The target was a hemerythrin from Chromatiaceae, possibly a single domain of it.

Target sequence: MPLLQWSDNLSVRIDSIDAEHKKLIAMINALHDAMRQQRSKAVQQRVINGLVSYTRIHFVNEERFFDQHGYPNAPAHKQEHAKFIFKVKAFQDDFERGKLTLSLDIMNFLSDWLNDHIKGSDQRYSDYLAAKGVISPGSCSESA

Starting minibinder sequence: DQDDDDEILFELLLALVAQGDDDDDGDDKEKELLEKLDRFIRKLDSKQSGSDAEEEERAKKKKD

Here is the predicted structure of the unmutated complex.
Amino acid sequence: MPLLQWSDNLSVRIDSIDAEHKKLIAMINALHDAMRQQRSKAVQQRVINGLVSYTRIHFVNEERFFDQHGYPNAPAHKQEHAKFIFKVKAFQDDFERGKLTLSLDIMNFLSDWLNDHIKGSDQRYSDYLAAKGVISPGSCSESA
Amino acid sequence: DQDDDDEILFELLLALVAQGDDDDDGDDKEKELLEKLDRFIRKLDSKQSGSDAEEEERAKKKKD
């Protein structure tokens, strides 16, 4: 079973953002697989580097989106993003220098952070946009 | 543009991780993927920082 699974509870009712969240989940799971398979440091380093770069791009996209709509809690949301980036960049640097290896504690931190962030902070801006009529409540894909 | 870059990054990372199960051609394929990933990640980081050539040139000249 993957470390983190997409479920509809994670949707923020914005197709482009949901797609980016699915890619982040897949990258965290890929890093976990590389750790469990004991892949070389070179392999693990590139997966870490890719995850860090994509996370920054995703945060820029998300911040641009809710800034465009005047989201009142944008500063607090951006601070959450900045704190996570600072921590993963510190980990990336320590890993490169050989001071630190991947562990389940690190993988659980990444998984738990993303899950909690999507379910908490991302839902708050999604709820704000739905209340403003910018997105439809329940604009998810069709069901039976 | 941005969507293409994200998709390429994702495909390269998944290919790199999956390759570990097949050791026969692993070294040559792995090396190629690592090089592609390095170039691609540098491209993405450069886009975030604005002009990569301008920033890198300033750093070299500002080294007092």

All structures and effects described here were determined by computation, not measured by experiment.

## Mutant 1

With Val17Ile + Glu30Asp, the binder was predicted to grip the target worse than the starting design, which remained the current lead. The mutant could not be placed reliably. In the first binder helix, Val17 had rested on target Ala30, its backbone hydrogen-bonded to target Arg39. In the second, Glu30 had formed a salt bridge with that arginine and touched target Val43. Aspartate keeps the charge but is one carbon shorter, so it may have fallen short, while isoleucine may have crowded its site.

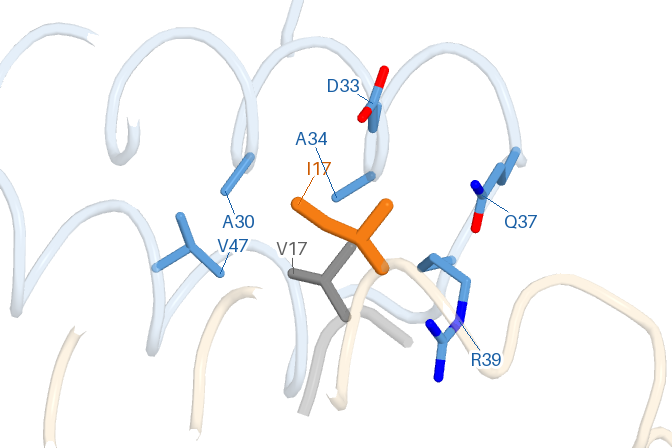
Val17Ile near target Ala30 and Arg39, with the old side chain gray, the new one orange and target residues blue. Throughout, dashed lines are the polar contacts of just the one model drawn; some don't hold up in repeat predictions, and the text doesn't count them.

## Mutant 2

For Val17Ile + Leu44Glu, the predicted outcome was a loss of affinity, with no dependable binding geometry. Leu44, on the second binder helix, had lain against target Ile57. Glutamate there would bring a charge to a nonpolar contact, at the cost of shedding water. With Val17Ile also present, neither mutation could be singled out.

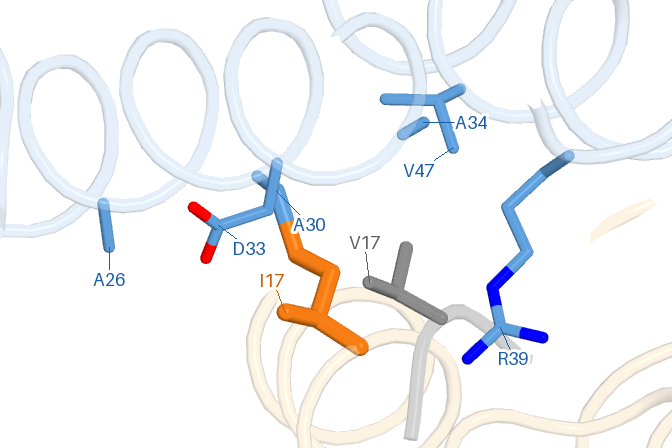
Val17Ile beside target Ala26, Ala30 and Arg39.

## Mutant 3

With Leu13Phe + Val17Phe, affinity was expected to decrease, and the binder's position became uncertain. Binder Leu13 had fitted among target Met27, Val47 and Gly50, one helical turn from Val17. Small target residues such as Gly50 and Ala30 let a helix approach closely, and two rigid aromatic rings may have held it away.

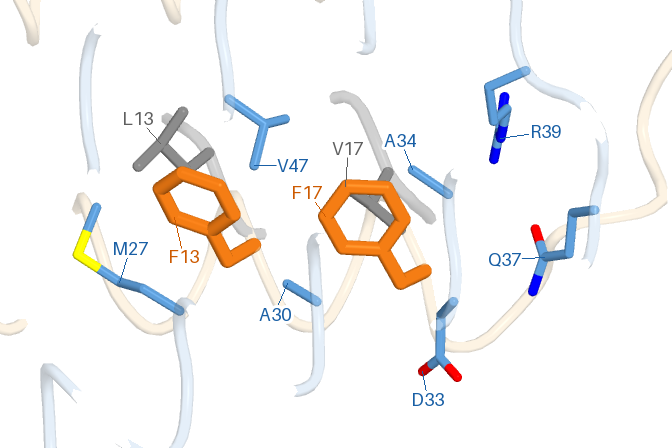
Val17Phe and Leu13Phe facing target Met27, Ala30 and Val47.

## Mutant 4

With Gln19Ala + Asp38Val, the modelled complex seemed more loosely bound and lacked a well-defined arrangement. Binder Gln19 had only grazed target Arg39, whereas Asp38, in the second binder helix, had formed a salt bridge with target Arg46. Valine cannot pair with a charge, making that loss the likelier cause.

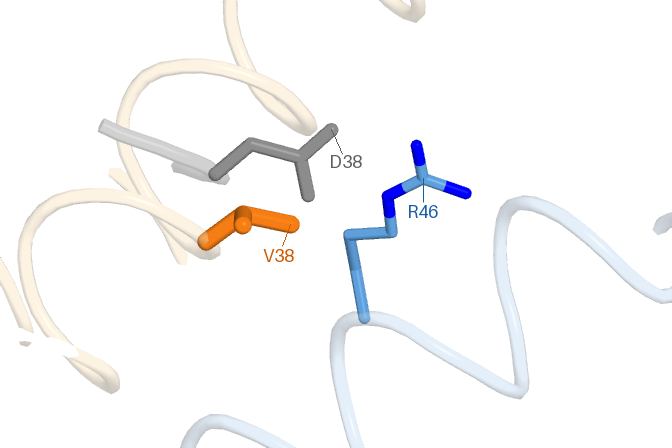
Asp38Val beside target Arg46, with the mutant laid onto the earlier design's pose.

## Mutant 5

For Leu16Glu + Asp45Tyr, predicted binding was lower, and no reliable placement emerged. Binder Leu16 had covered target Val43 and hydrogen-bonded to target Arg39 through its backbone, while binder Asp45 had hydrogen-bonded to target Ser53. Glutamate is a poor partner for valine, even with arginines nearby, and tyrosine may have been too long to reproduce the bond to serine.

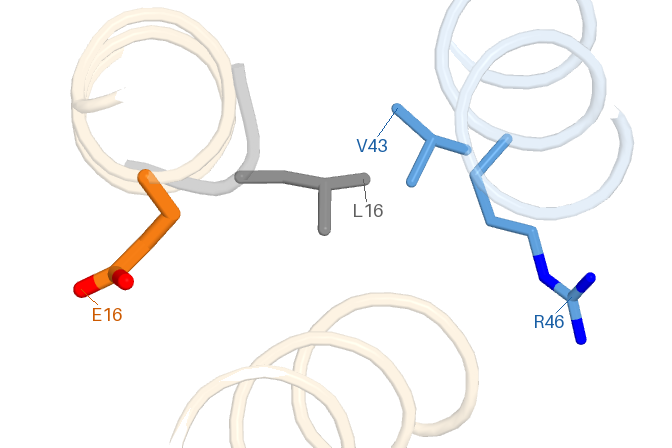
Leu16Glu near target Val43 and Arg46, with the mutant laid onto the earlier design's pose.

## Mutant 6

With Val17Ile + Ala18Lys + Leu34Glu, the binder was predicted to hold the target less well, in no clear orientation. Binder Ala18 had made only marginal contact with target Arg39, but Leu34, in the second binder helix, had nestled against target Ala42, Val43 and Arg46. Glutamate might attract the arginine, yet would probably sacrifice that nonpolar packing. Val17Ile again clouded the attribution.

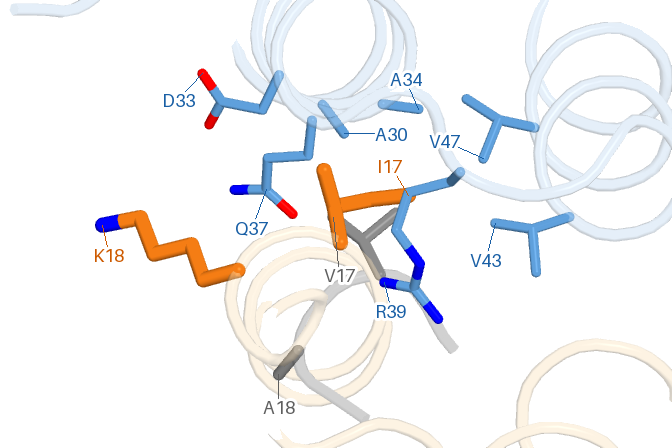
Val17Ile and Ala18Lys near target Ala30, Gln37 and Arg39.

## Mutant 7

The forecast for Leu9Ile + Leu37Phe + Asp45Glu was a loss of affinity, without a trustworthy pose. Leu9, in the first binder helix, had touched target Met27, Gly50 and Tyr54, and Leu37, in the second, had leaned on target Arg46. All three mutations conserved the general chemistry but altered shape. Branching nearer the backbone at position 9, a ring at 37 or a longer reach from 45 toward target Ser53 could each have spoiled a close fit.

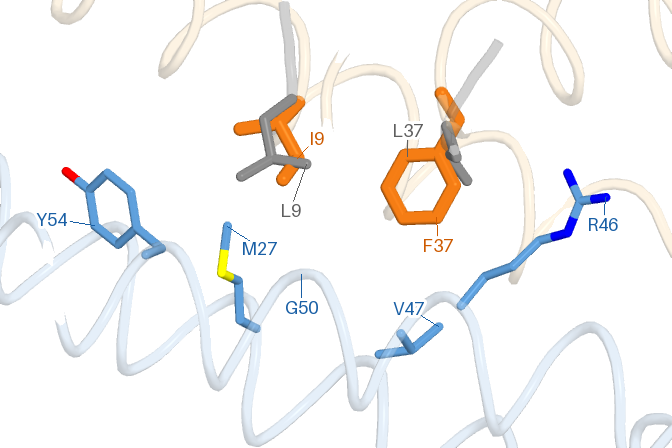
Leu9Ile and Leu37Phe against target Met27, Arg46, Gly50 and Tyr54.

## Mutant 8

With Asp21Thr + Leu37Phe + Leu44His, affinity was expected to fall, and the binding mode was unresolved. Asp21, in a binder loop, had made no lasting target contact. The two leucines were more plausible causes: phenylalanine may have been too bulky beside target Arg46, and histidine too polar beside target Ile57.

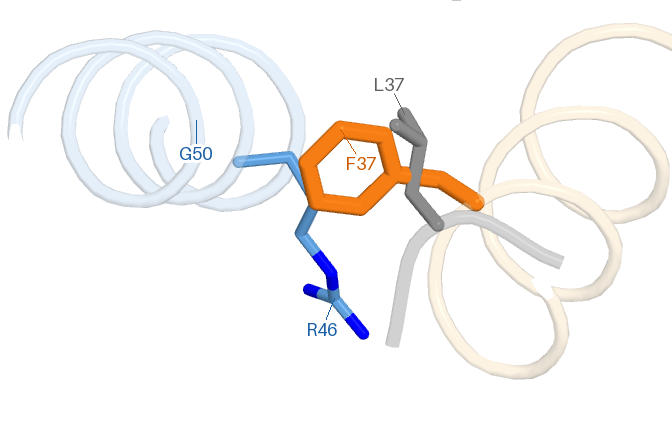
Leu37Phe near target Arg46 and Gly50.

## Mutant 9

With Lys29Ile + Gln48Leu, the modelled complex seemed about as tightly bound, and the starting design stayed the current lead. Binder position 29 made no sustained contact with either side chain. Leu48, just past the second binder helix, lay against target Arg56 and Ile57, as glutamine had. This site apparently accepted a nonpolar residue, though the pair brought no evident gain.

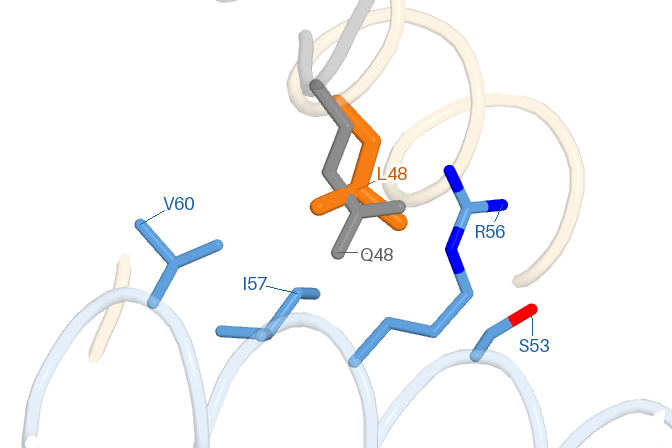
Gln48Leu beside target Arg56, Ile57 and Val60.

## Mutant 10

For Leu44Glu + Gln48Arg, computed binding was lower, and the binder could not be positioned with confidence. Both original binder residues had touched target Ile57, which would now face two charged side chains. Arginine at 48 might also have been repelled by target Arg56.

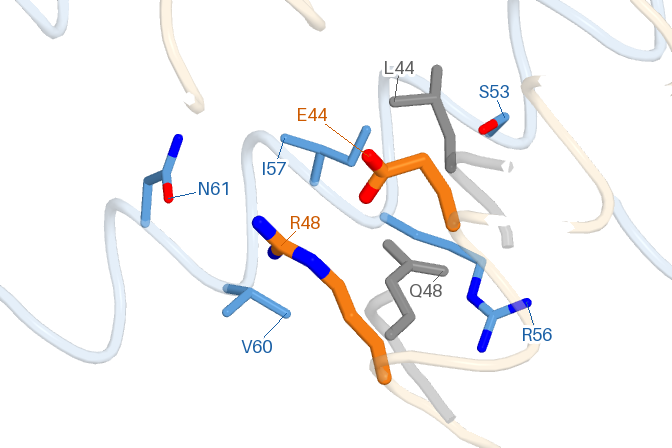
Gln48Arg and Leu44Glu around target Ser53, Arg56 and Ile57.

## Mutant 11

With Leu16Met + Gly20Pro + Ile41Phe, the predicted grip was worse, and no convincing pose was found. Ile41, in the second binder helix, had sat on target Asn49 and Gly50, where a ring may not have fitted. Binder Gly20 had only brushed target Arg39, but proline could have distorted its loop. Methionine at 16 also changed the shape offered to target Val43.

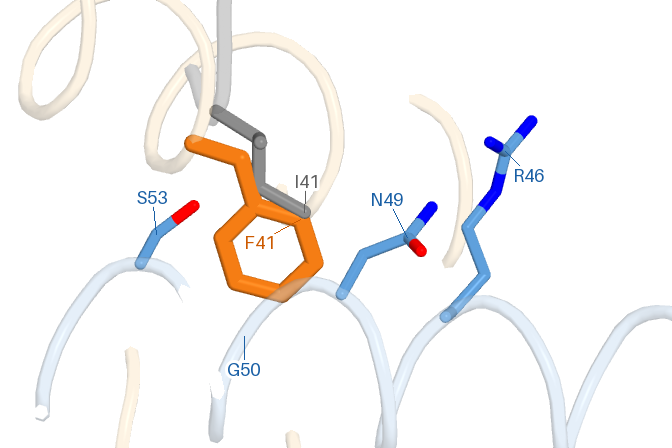
Ile41Phe facing target Arg46, Asn49, Gly50 and Ser53.

## Mutant 12

For Asp6Ile + Gly20Pro + Leu44Glu, the prediction was a loss of affinity, with the placement left in doubt. Asp6, early in the first binder helix, had touched target Tyr54 and lain near the like-charged target Glu20. Isoleucine would remove that repulsion, but any benefit may have been masked by the other two mutations, both seen before in mutants predicted to bind worse.

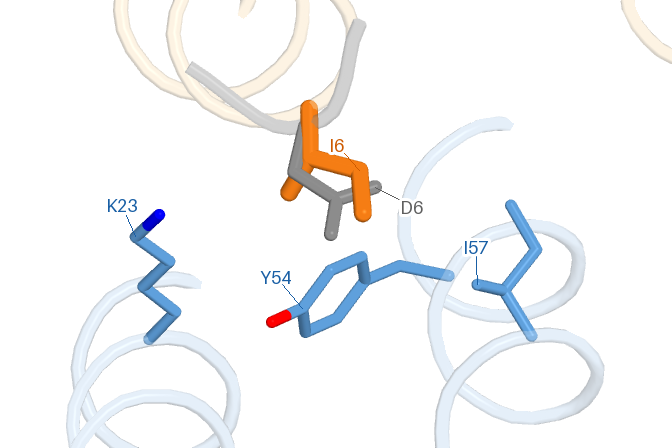
Asp6Ile near target Lys23, Tyr54 and Ile57.

## Mutant 13

With Leu9Met + Glu57Arg, affinity was expected to increase greatly, and this mutant became the current lead. Binder Met9 kept the contacts with target Gly50 and Tyr54, although the one with target Met27 was not seen in this model. Binder Asp38 gained packing against its salt-bridge partner, target Arg46. Position 57, in the third binder helix, had no stable target contact before or after.

Flexible, unbranched methionine may have let the helices settle better, and arginine may have helped indirectly by reducing the binder's strong negative charge. The contacts alone did not explain so large a gain.

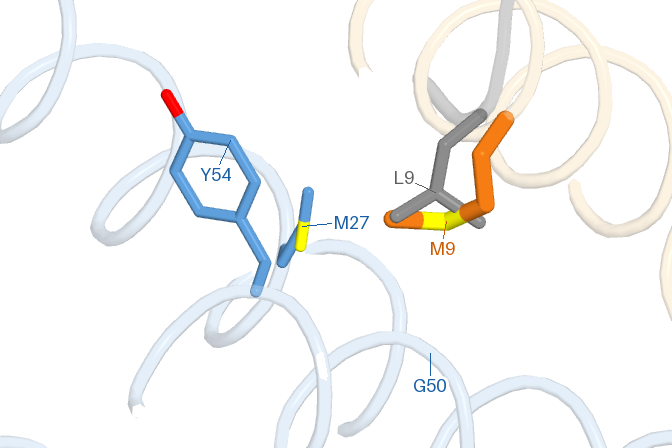
Leu9Met among target Met27, Gly50 and Tyr54.

## Mutant 14

With Ala18Lys + Lys47Tyr + Gln48Leu added to the current lead, the modelled complex seemed more tightly bound, and all three were carried forward. Binder Lys18 made no regular target contact. Tyr47, at the end of the second binder helix, lightly touched target Ile57, which lysine had not, while binder Leu48 kept the contacts with target Arg56 and Ile57. Together they may have covered this nonpolar patch better. Gln48Leu had brought no evident gain in mutant 9, so any contribution probably depended on context.

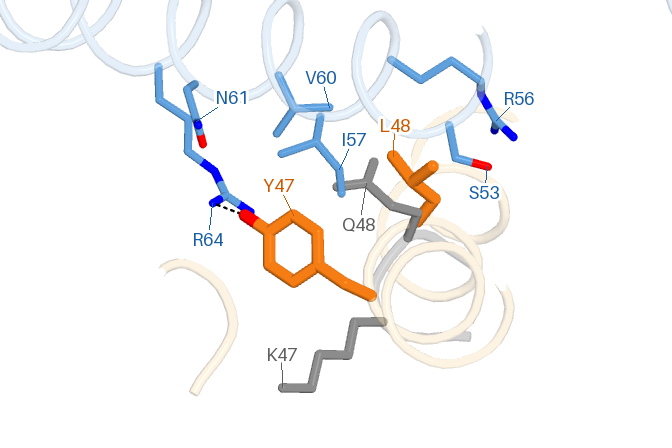
Gln48Leu and Lys47Tyr near target Arg56, Ile57 and Val60.

## Mutant 15

For Asp3Glu + Gln19Leu, predicted binding was higher, and the mutant became the current lead. Binder position 3 stayed out of steady contact, and Leu19 skimmed target Arg39 much as glutamine had, so the contacts offered no explanation. Both new residues favor helices more than those they replaced and may have steadied the first binder helix.

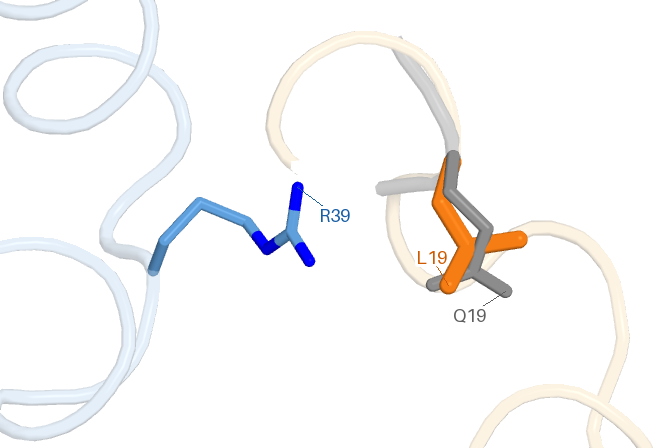
Gln19Leu beside target Arg39.

## Mutant 16

With Glu30Asp + Leu34Glu + Leu44Glu, the binder was predicted to grip far worse than the current lead, which was kept. No reliable pose remained. The mutations shortened the salt-bridge partner of target Arg39, put a charge against target Ala42 and Val43, and replaced binder Leu44, which by now rested on target Ser53. Disrupting three points along the second binder helix probably outweighed any attraction to the target's arginines.

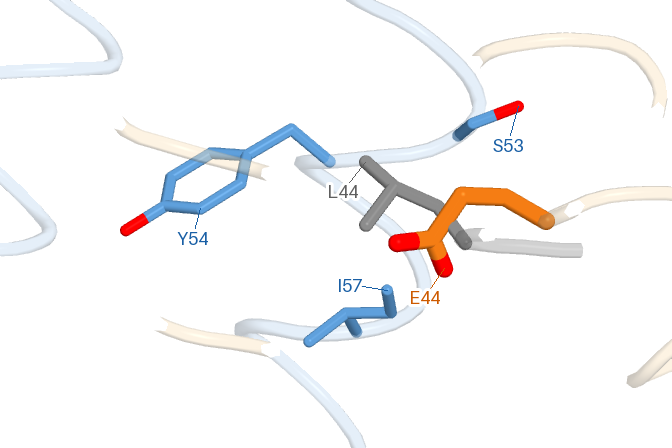
Leu44Glu near target Ser53, Tyr54 and Ile57, with the mutant laid onto the earlier design's pose.

## Mutant 17

For Ile41Val + Glu54Gln, the predicted outcome was a loss of affinity, and neither mutation was kept. Binder Val41 still touched target Asn49 but no longer reached target Gly50, while position 54, in the third binder helix, had no persistent contact in either form. Removing one carbon probably left a gap over the glycine. Together with mutant 11, this suggested a narrow size preference at 41.

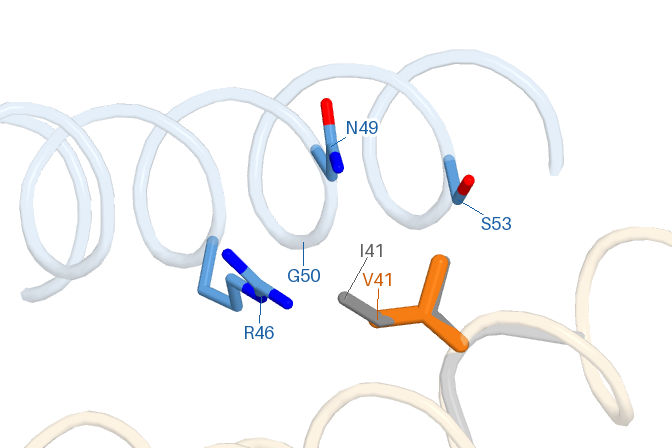
Ile41Val facing target Asn49 and Gly50.

## The resulting design

Mutant 15 was the best overall, with a confidently modelled interface and far better predicted binding than the start. It carried Asp3Glu + Leu9Met + Ala18Lys + Gln19Leu + Lys47Tyr + Gln48Leu + Glu57Arg.

Final sequence: DQEDDDEIMFELLLALVKLGDDDDDGDDKEKELLEKLDRFIRKLDSYLSGSDAEEERRAKKKKD

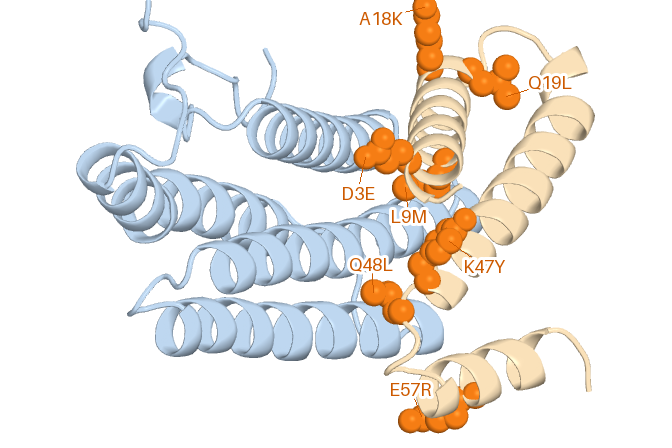
The final complex, with the target pale blue, the binder pale orange and side chains that differ from the start as orange spheres.

The predictions favored two binder helices presenting closely fitted nonpolar side chains. In the first, Met9, Phe10, Leu13, Leu16 and Val17 covered target Ala26, Met27, Ala30, Val43, Val47, Gly50 and Tyr54, with Met9 touching Met27 in the final model. In the second, Leu34, Leu37, Ile41 and Leu44 followed the target helix from Ala42 to Ser53, and binder Leu48 reached target Arg56 and Ile57.

Polar partners bordered this surface. Binder Glu7, Glu30 and Asp38 formed salt bridges with target Lys23, Arg39 and Arg46, respectively. Binder Asp45 hydrogen-bonded to target Ser53, and the binder backbone at 16 and 17 to target Arg39.

The predictions argued against aromatic rings at binder positions 13, 17, 37 and 41, charges at 16, 34 and 44, isoleucine at 17, valine at 41, proline at 20, and changes to the acids at 30, 38 and 45. Because no mutation was tested alone, these preferences remained inferences. The predicted gains came from designs that paired methionine at 9 with changes at or beyond the rim, leaving the rest of the core intact.